Researcher: The target is the PUA RNA binding domain-containing protein from Diplodia seriata: MPLVVPGINSTGDKTEEWTNHLLGKKIGDASDNMTFAKKDLPESHRVLKEGDAMTLDHNPDRLNIHVADDGTVRKVTHG

The starting nanobody, numbered sequentially along its chain, is: QVQLVESGGGLVQPRGSLRLSCAASGFISSIIGISWYRQAPGKEREMVSTIYSSNGFTNYSDSVKGRFTISRDNAKNTVYLHMNSLKPEDTAVYYCNALTRRGFPWGQGTQVTVSS

Structure prediction before any mutation:
Amino acid sequence: MPLVVPGINSTGDKTEEWTNHLLGKKIGDASDNMTFAKKDLPESHRVLKEGDAMTLDHNPDRLNIHVADDGTVRKVTHG
Amino acid sequence: QVQLVESGGGLVQPRGSLRLSCAASGFISSIIGISWYRQAPGKEREMVSTIYSSNGFTNYSDSVKGRFTISRDNAKNTVYLHMNSLKPEDTAVYYCNALTRRGFPWGQGTQVTVSS
């Protein structure tokens, strides 16, 4: 039985899939090798730099895009 | 509410070619991109190639660059993976996957076997 069962039951699955598309890229006007188009992000998202205060409110559908100082996406979470 | 159906898998000799199809139905206007992934026995699933809907931009993993081509037929709502110069290490179940703002529906997969 394969370990991967598409469509089953985890917010972790959506975090992993967004990571596959965003990690190592910058947010910009169009998608290419180095950039993911801002218009294609979920409406509920925010871009966070290292050192930004992370609010304690919980929005399980919100995509948190953690970027380095140069704007490169380092990590994606939901919450 | 996007459904994906893969087809075109099979047994092929090394250096052979194969074309996989991923037919999309349902809320196809929500699709931001279609990706092919593969999973070989005992290995983690890996992304192979993606085509984005808005500008047609394509991306490939290093292991398939120059051998595989992803393309889209908008009239048929179908994405193709053209696989050339096939190697035994390309043996895997191939899945298509849709990127949408609301989720990541998967197809059921199609087996590709490259015999040595």
């Amino acid at each position: 039985m394969p370990l991967v069962v598409p469509g089953i039951n985890s917010t972790g699955d959506k975090t992993e899939e967004w990571t596959n598309h965003l990690l190592g890229k910058k947010i910009g006007d169009a998608s290419d090798n180095m950039t993911f188009a801002k218009k294609d992000l979920p409406e509920s998202h925010r871009v966070l730099k290292e050192g930004d205060a992370m609010t304690l409110d919980h929005n399980p559908d919100r995509l948190n895009i953690h970027v380095a100082d140069d704007g490169t996406v380092r990590k994606v979470t939901h919450g | 509410q996007v459904q994906l159906v893969e087809s075109g898998g099979g047994l092929v000799q090394p250096r052979g070619s194969l074309r996989l199809s991923c037919a999309a139905s349902g809320f196809i206007s929500s699709i931001i991109g279609i990706s092919w992934y593969r999973q070989a026995p005992g290995k983690e699933r890996e992304m192979v190639s993606t085509i984005y809907s808005s500008n047609g931009f394509t991306n490939y993993s290093d292991s398939v660059k120059g051998r595989f081509t992803i393309s889209r037929d908008n009239a048929k709502n179908t994405v193709y993976l053209h696989m050339n110069s096939l190697k035994p290490e390309d043996t895997a179940v191939y899945y298509c996957n849709a990127l949408t703002r609301r989720g990541f529906p998967w197809g059921q997969g199609t087996q590709v076997t490259v015999s040595s």

Modeller: All structures and outcomes here come from computation, not from experiment.

Researcher: What does the first trial, F57A in CDR2 with F104P in CDR3, do?

Modeller: By the model, it makes binding less likely. Both aromatic rings go, but neither version has a reliable pose, so contacts cannot say why.

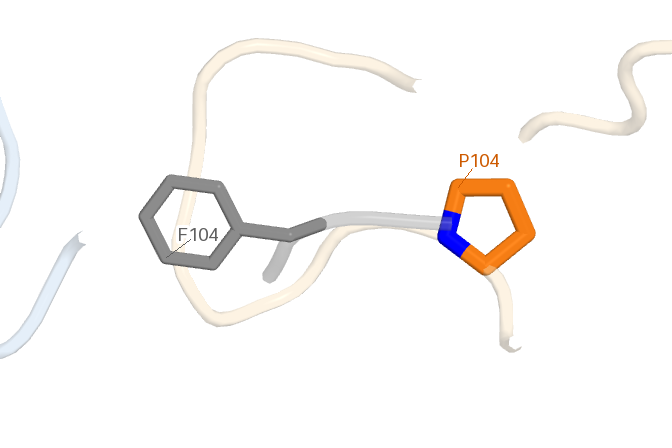
F104P, with the old binder overlaid on the new pose and no target residue nearby; close-ups show old side chains gray, new ones orange and target residues blue. Each close-up shows one of several predicted models, with close polar atoms joined by dashes; the text follows the consensus of the predictions, so the two can differ.

Researcher: What about Y52I, S54Y and N59H, all in CDR2?

Modeller: This variant is also less likely to bind than the starting design. Its placement remains uncertain, leaving the drop unexplained.

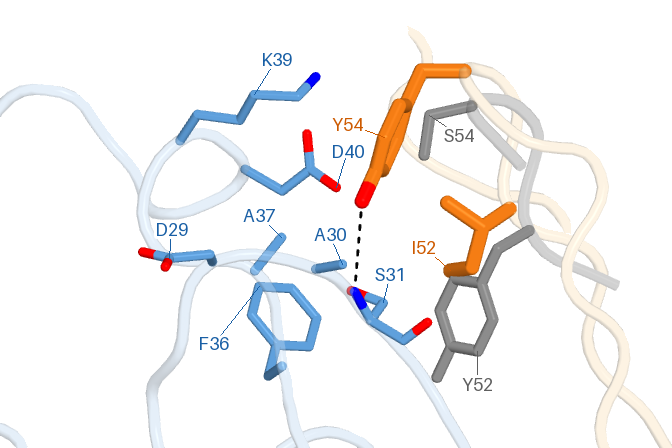
Y52I and S54Y with target residues including Ala30, Ser31 and Phe36.

Researcher: And Y52Q, F57Y and N59K in that loop?

Modeller: Predicted binding again becomes less likely, with no settled pose to interpret. The starting design stays the parent sequence.

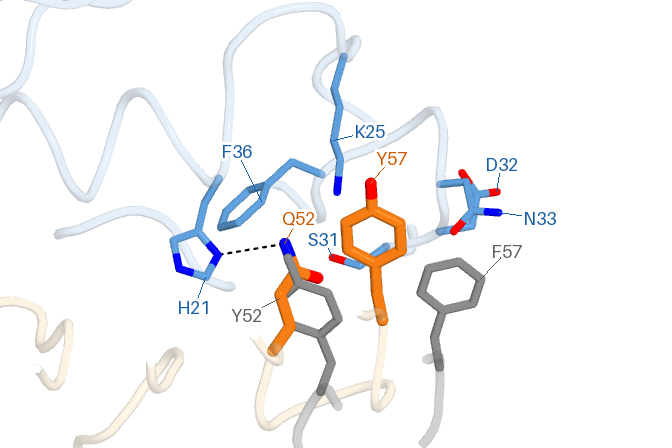
Y52Q and F57Y with target His21, Lys25, Ser31, Asp32 and Asn33.

Researcher: How do G33A in CDR1, F57A and N97K in CDR3 fare?

Modeller: They make the nanobody far more likely to bind, by the model, and it becomes the parent sequence. A credible pose appears: Lys97 forms a salt bridge with the target's helical Glu17, Ala57 rests against target loop residue Asp32, and Ala33 grazes target His21. The charge pairing plausibly anchors it, though no replacement is isolated, and F57A also appeared in an unfavorable pair.

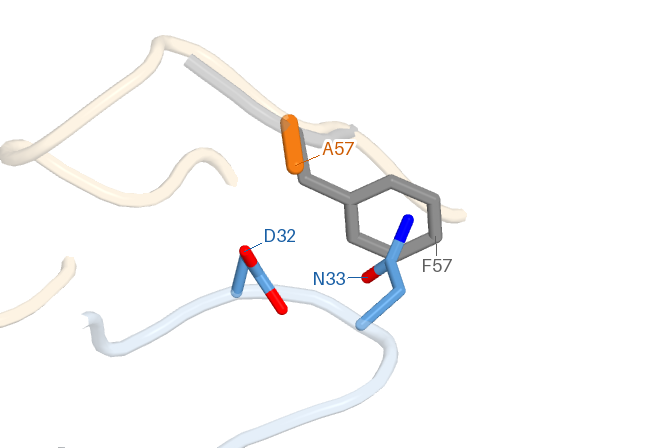
F57A with target Asp32 and Asn33, the old binder overlaid on the new pose.

Researcher: Next come S35K in CDR1, and T58R and N59I in CDR2.

Modeller: The model rates this far less likely to bind, and gives no dependable pose. In the parent sequence, Asn59 and the backbone of Thr58 hydrogen-bond to target Asn33, and isoleucine cannot replace that side-chain bond. Lysine may also crowd target His21, which Ser35 only brushes.

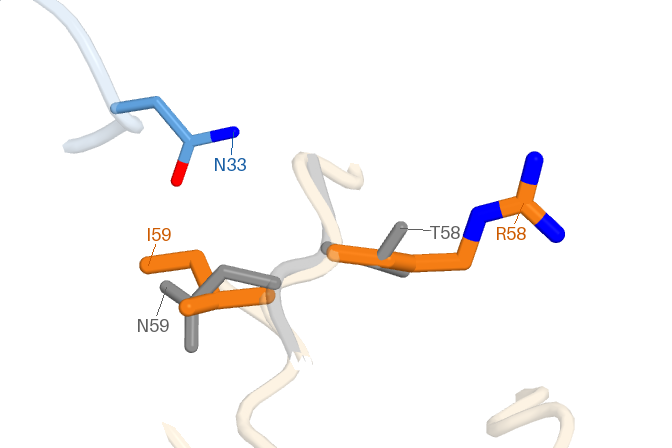
N59I and T58R with target Asn33, overlaid on the parent's pose.

Researcher: What happens with S54Y and, in CDR3, L99V?

Modeller: Binding becomes far less likely in the prediction. Leu99 nestles among target Glu17, Trp18, His21 and Phe36, whereas the shorter valine reaches only His21. Tyr54 lies against target Ala30 but gives up serine's hydrogen bond to the target's Ser31 backbone. Binder Tyr52 also loses its bond to His21, although Lys97 gains one.

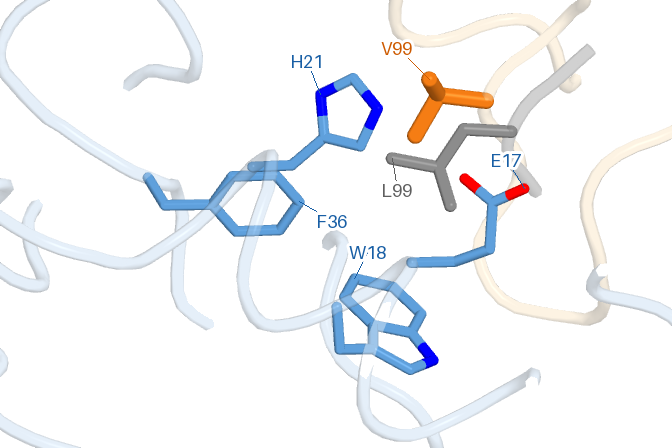
L99V with target Glu17, Trp18, His21 and Phe36.

Researcher: And T50D in CDR2 with L99A?

Modeller: That pair is far less likely to bind, by the model. Asp50 skims target His21 just as threonine did, while Ala99, like valine, keeps only His21. The shared loss suggests that this largely aromatic patch needs leucine's reach, though both trials carry a second replacement.

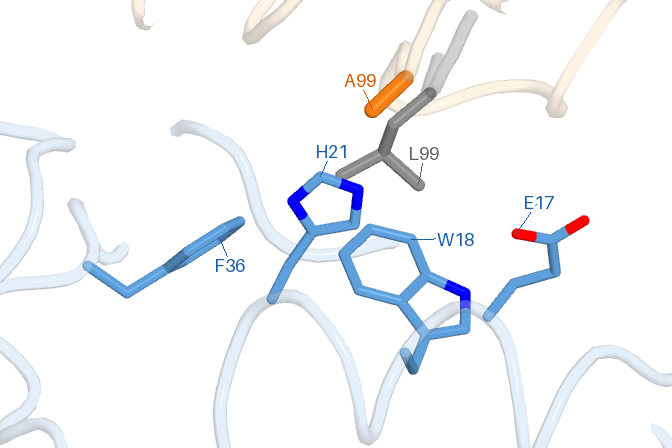
L99A with target Glu17, Trp18, His21 and Phe36.

Researcher: What of S54Y with R101H and F104R in CDR3?

Modeller: The modelled chance of binding falls sharply, and the pose becomes uncertain. Arg101 hydrogen-bonds to the backbone of target Lys39 and Leu41 and lies against Asp40, a span histidine may be too short for. Ser54's bond and Phe104's packing on target Asp13, Lys14 and Glu17 are disturbed too, so the cause is unclear.

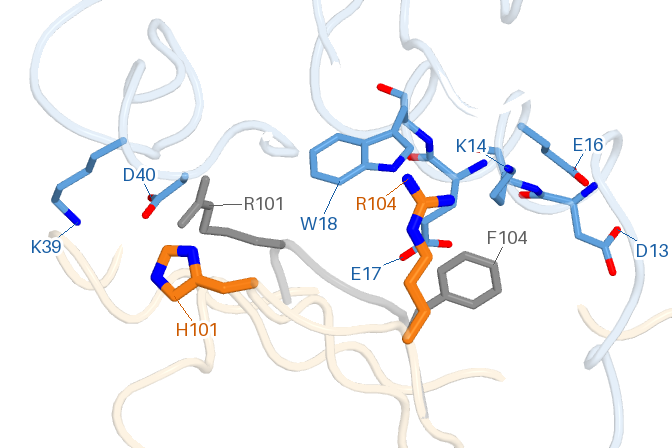
R101H and F104R with target residues including Asp13, Glu17, Lys39 and Asp40, overlaid on the parent's pose.

Researcher: How about Y52N and N55R in CDR2?

Modeller: Far less likely to bind, says the model, with no trustworthy pose. Tyr52 hydrogen-bonds to target His21 and Lys25 while packing against Ser31 and Asp32, and asparagine probably cannot do both jobs. Arg55 could in principle pair with target Asp32, Asn55's hydrogen-bond partner, but does not rescue the variant.

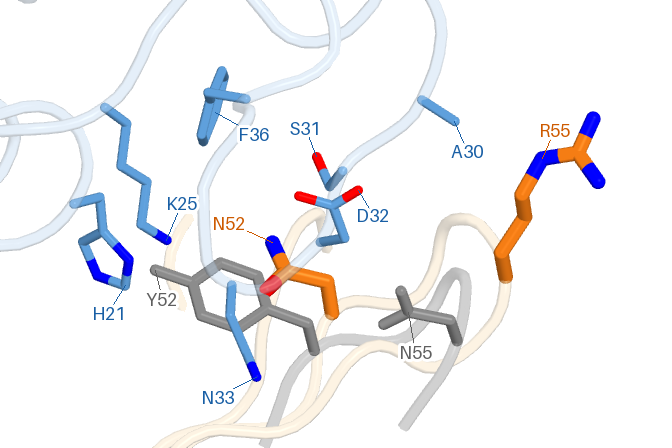
Y52N and N55R with target His21, Lys25, Ser31 and Asp32.

Researcher: What do N55E, L99D and T100V give?

Modeller: A design far less likely to bind, which the model cannot place reliably. Judging from the parent sequence, Glu55 would face target Asp32, and Asp99 would bring charge into the aromatic patch beside target Glu17. Both invite repulsion, while Thr100 had only glancing contact with target Trp18 to lose.

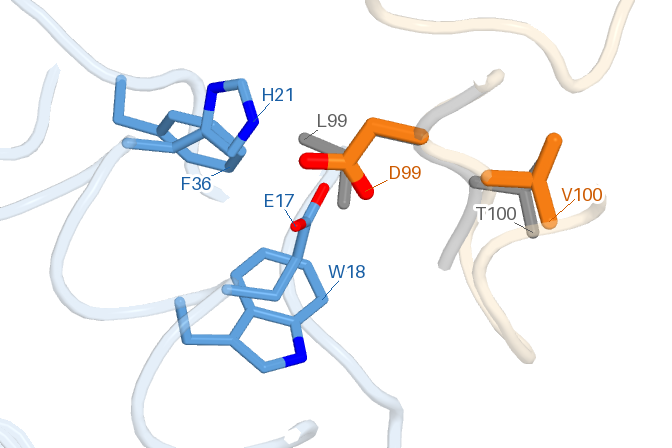
L99D and T100V with target Glu17, Trp18, His21 and Phe36, overlaid on the parent's pose.

Researcher: And L99K with F104W?

Modeller: These leave the nanobody far less likely to bind, by the model, and without a clear pose. Lysine might complement target Glu17, but its charge probably suits Trp18 and Phe36 poorly. The larger ring at binder position 104 may contribute.

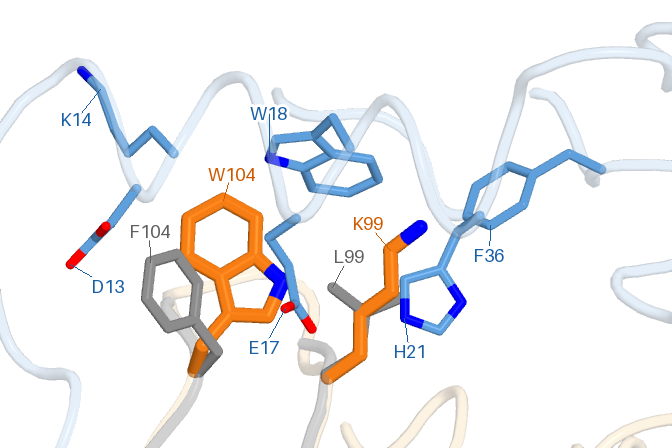
F104W and L99K with target Asp13, Lys14, Glu17, Trp18, His21 and Phe36, overlaid on the parent's pose.

Researcher: Where do S35A, T100I and F104I lead?

Modeller: To a far lower predicted likelihood of binding. The pose shifts: Ile104 trades target Asp13 for Asn9, while Ala35 and Ile100 touch the target only lightly. Binder Tyr37 gains a hydrogen bond to target Glu17, but binder Ile32 leaves target Phe36 and Tyr52 leaves target Asp32. The new contacts apparently do not compensate.

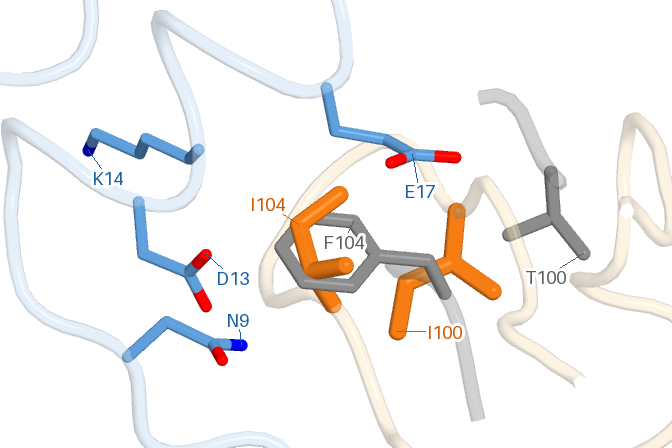
F104I and T100I with target Asn9, Asp13, Lys14 and Glu17.

Researcher: What about S35G, T50S and K97E?

Modeller: The model finds binding far less likely. Glu97 hydrogen-bonds to target His21, but the salt bridge with target Glu17 gives way to neighboring negative charges, a likely cause. Gly35 and Ser50 lose their light touch on His21, and binder Tyr52 and Thr58 lose bonds to target His21 and Asn33, respectively.

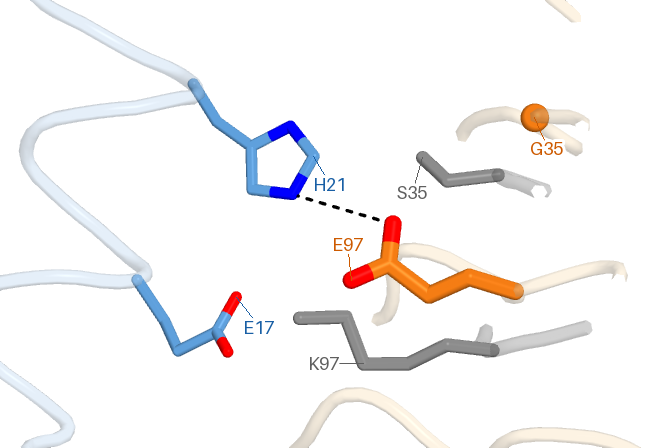
K97E and S35G with target Glu17 and His21.

Researcher: How does N55S with T100I do?

Modeller: It is more likely to bind, by the model, and becomes the parent sequence. Ser55 drops asparagine's bond to target Asp32 and takes over the bond to the target's Ser31 backbone from Ser54. Ile100 brushes target Trp18, as threonine did. These contacts do not clearly explain the gain.

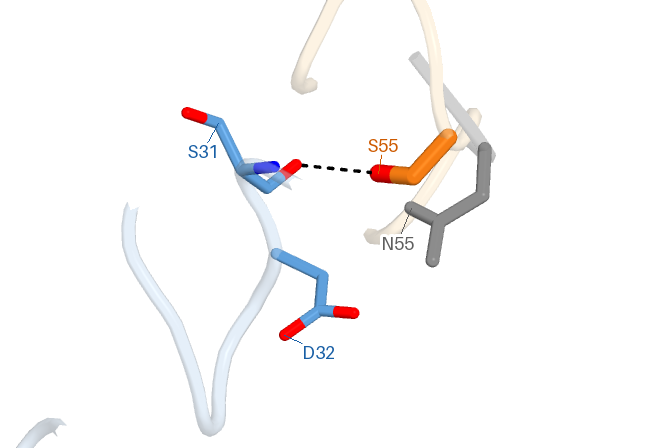
N55S with target Ser31 and Asp32.

Researcher: And Y52K with F104L?

Modeller: Predicted binding is far less likely, with no firm pose. Lysine lacks Tyr52's flat ring and would bring positive charge near target Lys25. Leucine may also alter the packing Phe104 makes against target Asn9, Asp13, Lys14 and Glu17.

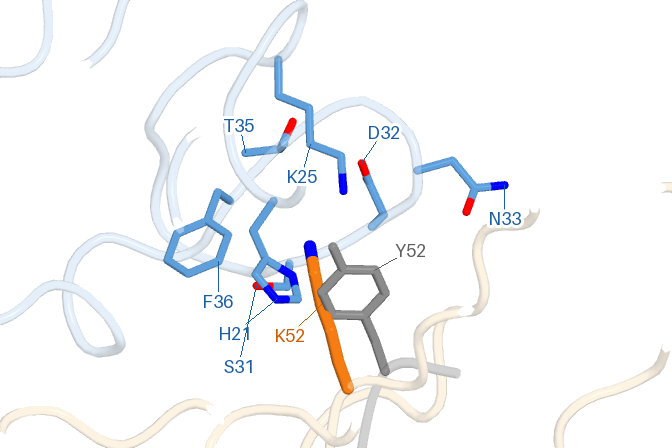
Y52K with target residues including His21, Lys25, Ser31 and Asp32.

Researcher: What comes of I28T in CDR1, R101K and F104S?

Modeller: The model makes this more likely to bind, and all three pass into the parent sequence. Lys101 keeps the bond to the target's Lys39 backbone and still lies against Asp40, but now packs against Leu41 instead of bonding to it. Position 28 has no lasting contact either way. Ser104 gives up phenylalanine's packing, while framework Arg45 gains a salt bridge with target Asp13. Removing the ring may make room for that pairing, though the replacements cannot be separated.

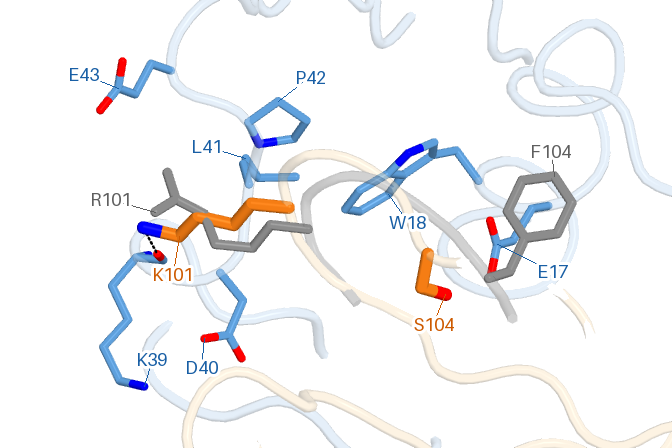
R101K and F104S with target residues including Trp18, Lys39, Asp40 and Leu41.

Researcher: What about Y52W, L99N and I100L?

Modeller: That combination is far less likely to bind, by the model, and its pose is unresolved. Tryptophan lacks the hydroxyl that probably links Tyr52 to target His21 and Lys25, and asparagine puts a polar amide where Leu99 meets aromatic rings. Ile100 had little contact to lose.

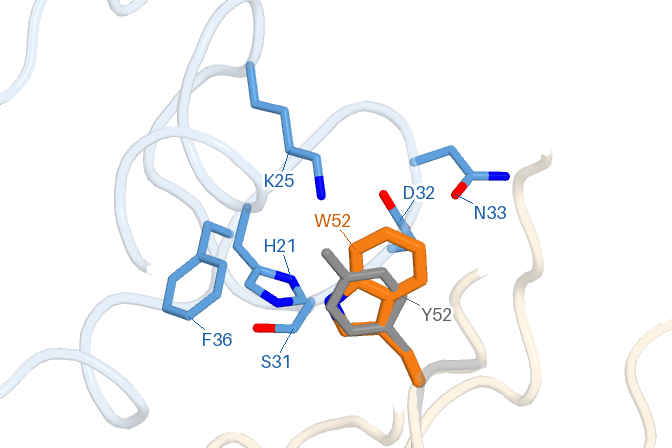
Y52W with target His21, Lys25, Ser31 and Asp32, overlaid on the parent's pose.

Researcher: Which design is best overall?

Modeller: The one carrying I28T, G33A, N55S, F57A, N97K, T100I, R101K and F104S. It has a confidently predicted interface and is far more likely to bind than the start, by the model: QVQLVESGGGLVQPRGSLRLSCAASGFTSSIIAISWYRQAPGKEREMVSTIYSSSGATNYSDSVKGRFTISRDNAKNTVYLHMNSLKPEDTAVYYCKALIKRGSPWGQGTQVTVSS

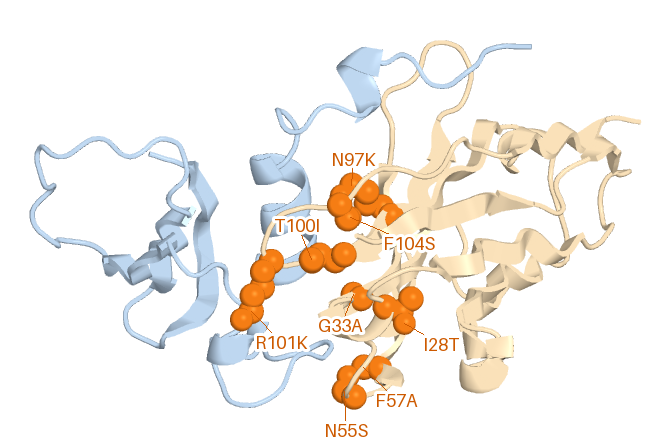
The final complex, with the target pale blue, the binder pale orange and side chains that differ from the start as orange spheres.

Researcher: What does this target want from a binder?

Modeller: The predictions favor positive charge facing its acidic residues: binder Lys97 at Glu17, Arg45 at Asp13, and a long basic side chain at 101 beside Lys39 and Asp40. They favor leucine at 99 against target Trp18, His21 and Phe36, and tyrosine at 52 linking target His21 and Lys25.

Along the target's Ser31 to Asn33 loop, they favor small or polar binder residues: Ser55, Ala57, Thr58 and Asn59. Binder Ile32 adds packing on target Phe36 and Asp40, while framework Tyr37 and Met47 meet target Asn20. Binder position 104 can do without its ring.

They disfavor negative charge near target Glu17 or Asp32, smaller or polar residues at binder position 99, replacing Tyr52, and tyrosine at 54. Because every trial combines replacements, each preference remains an inference.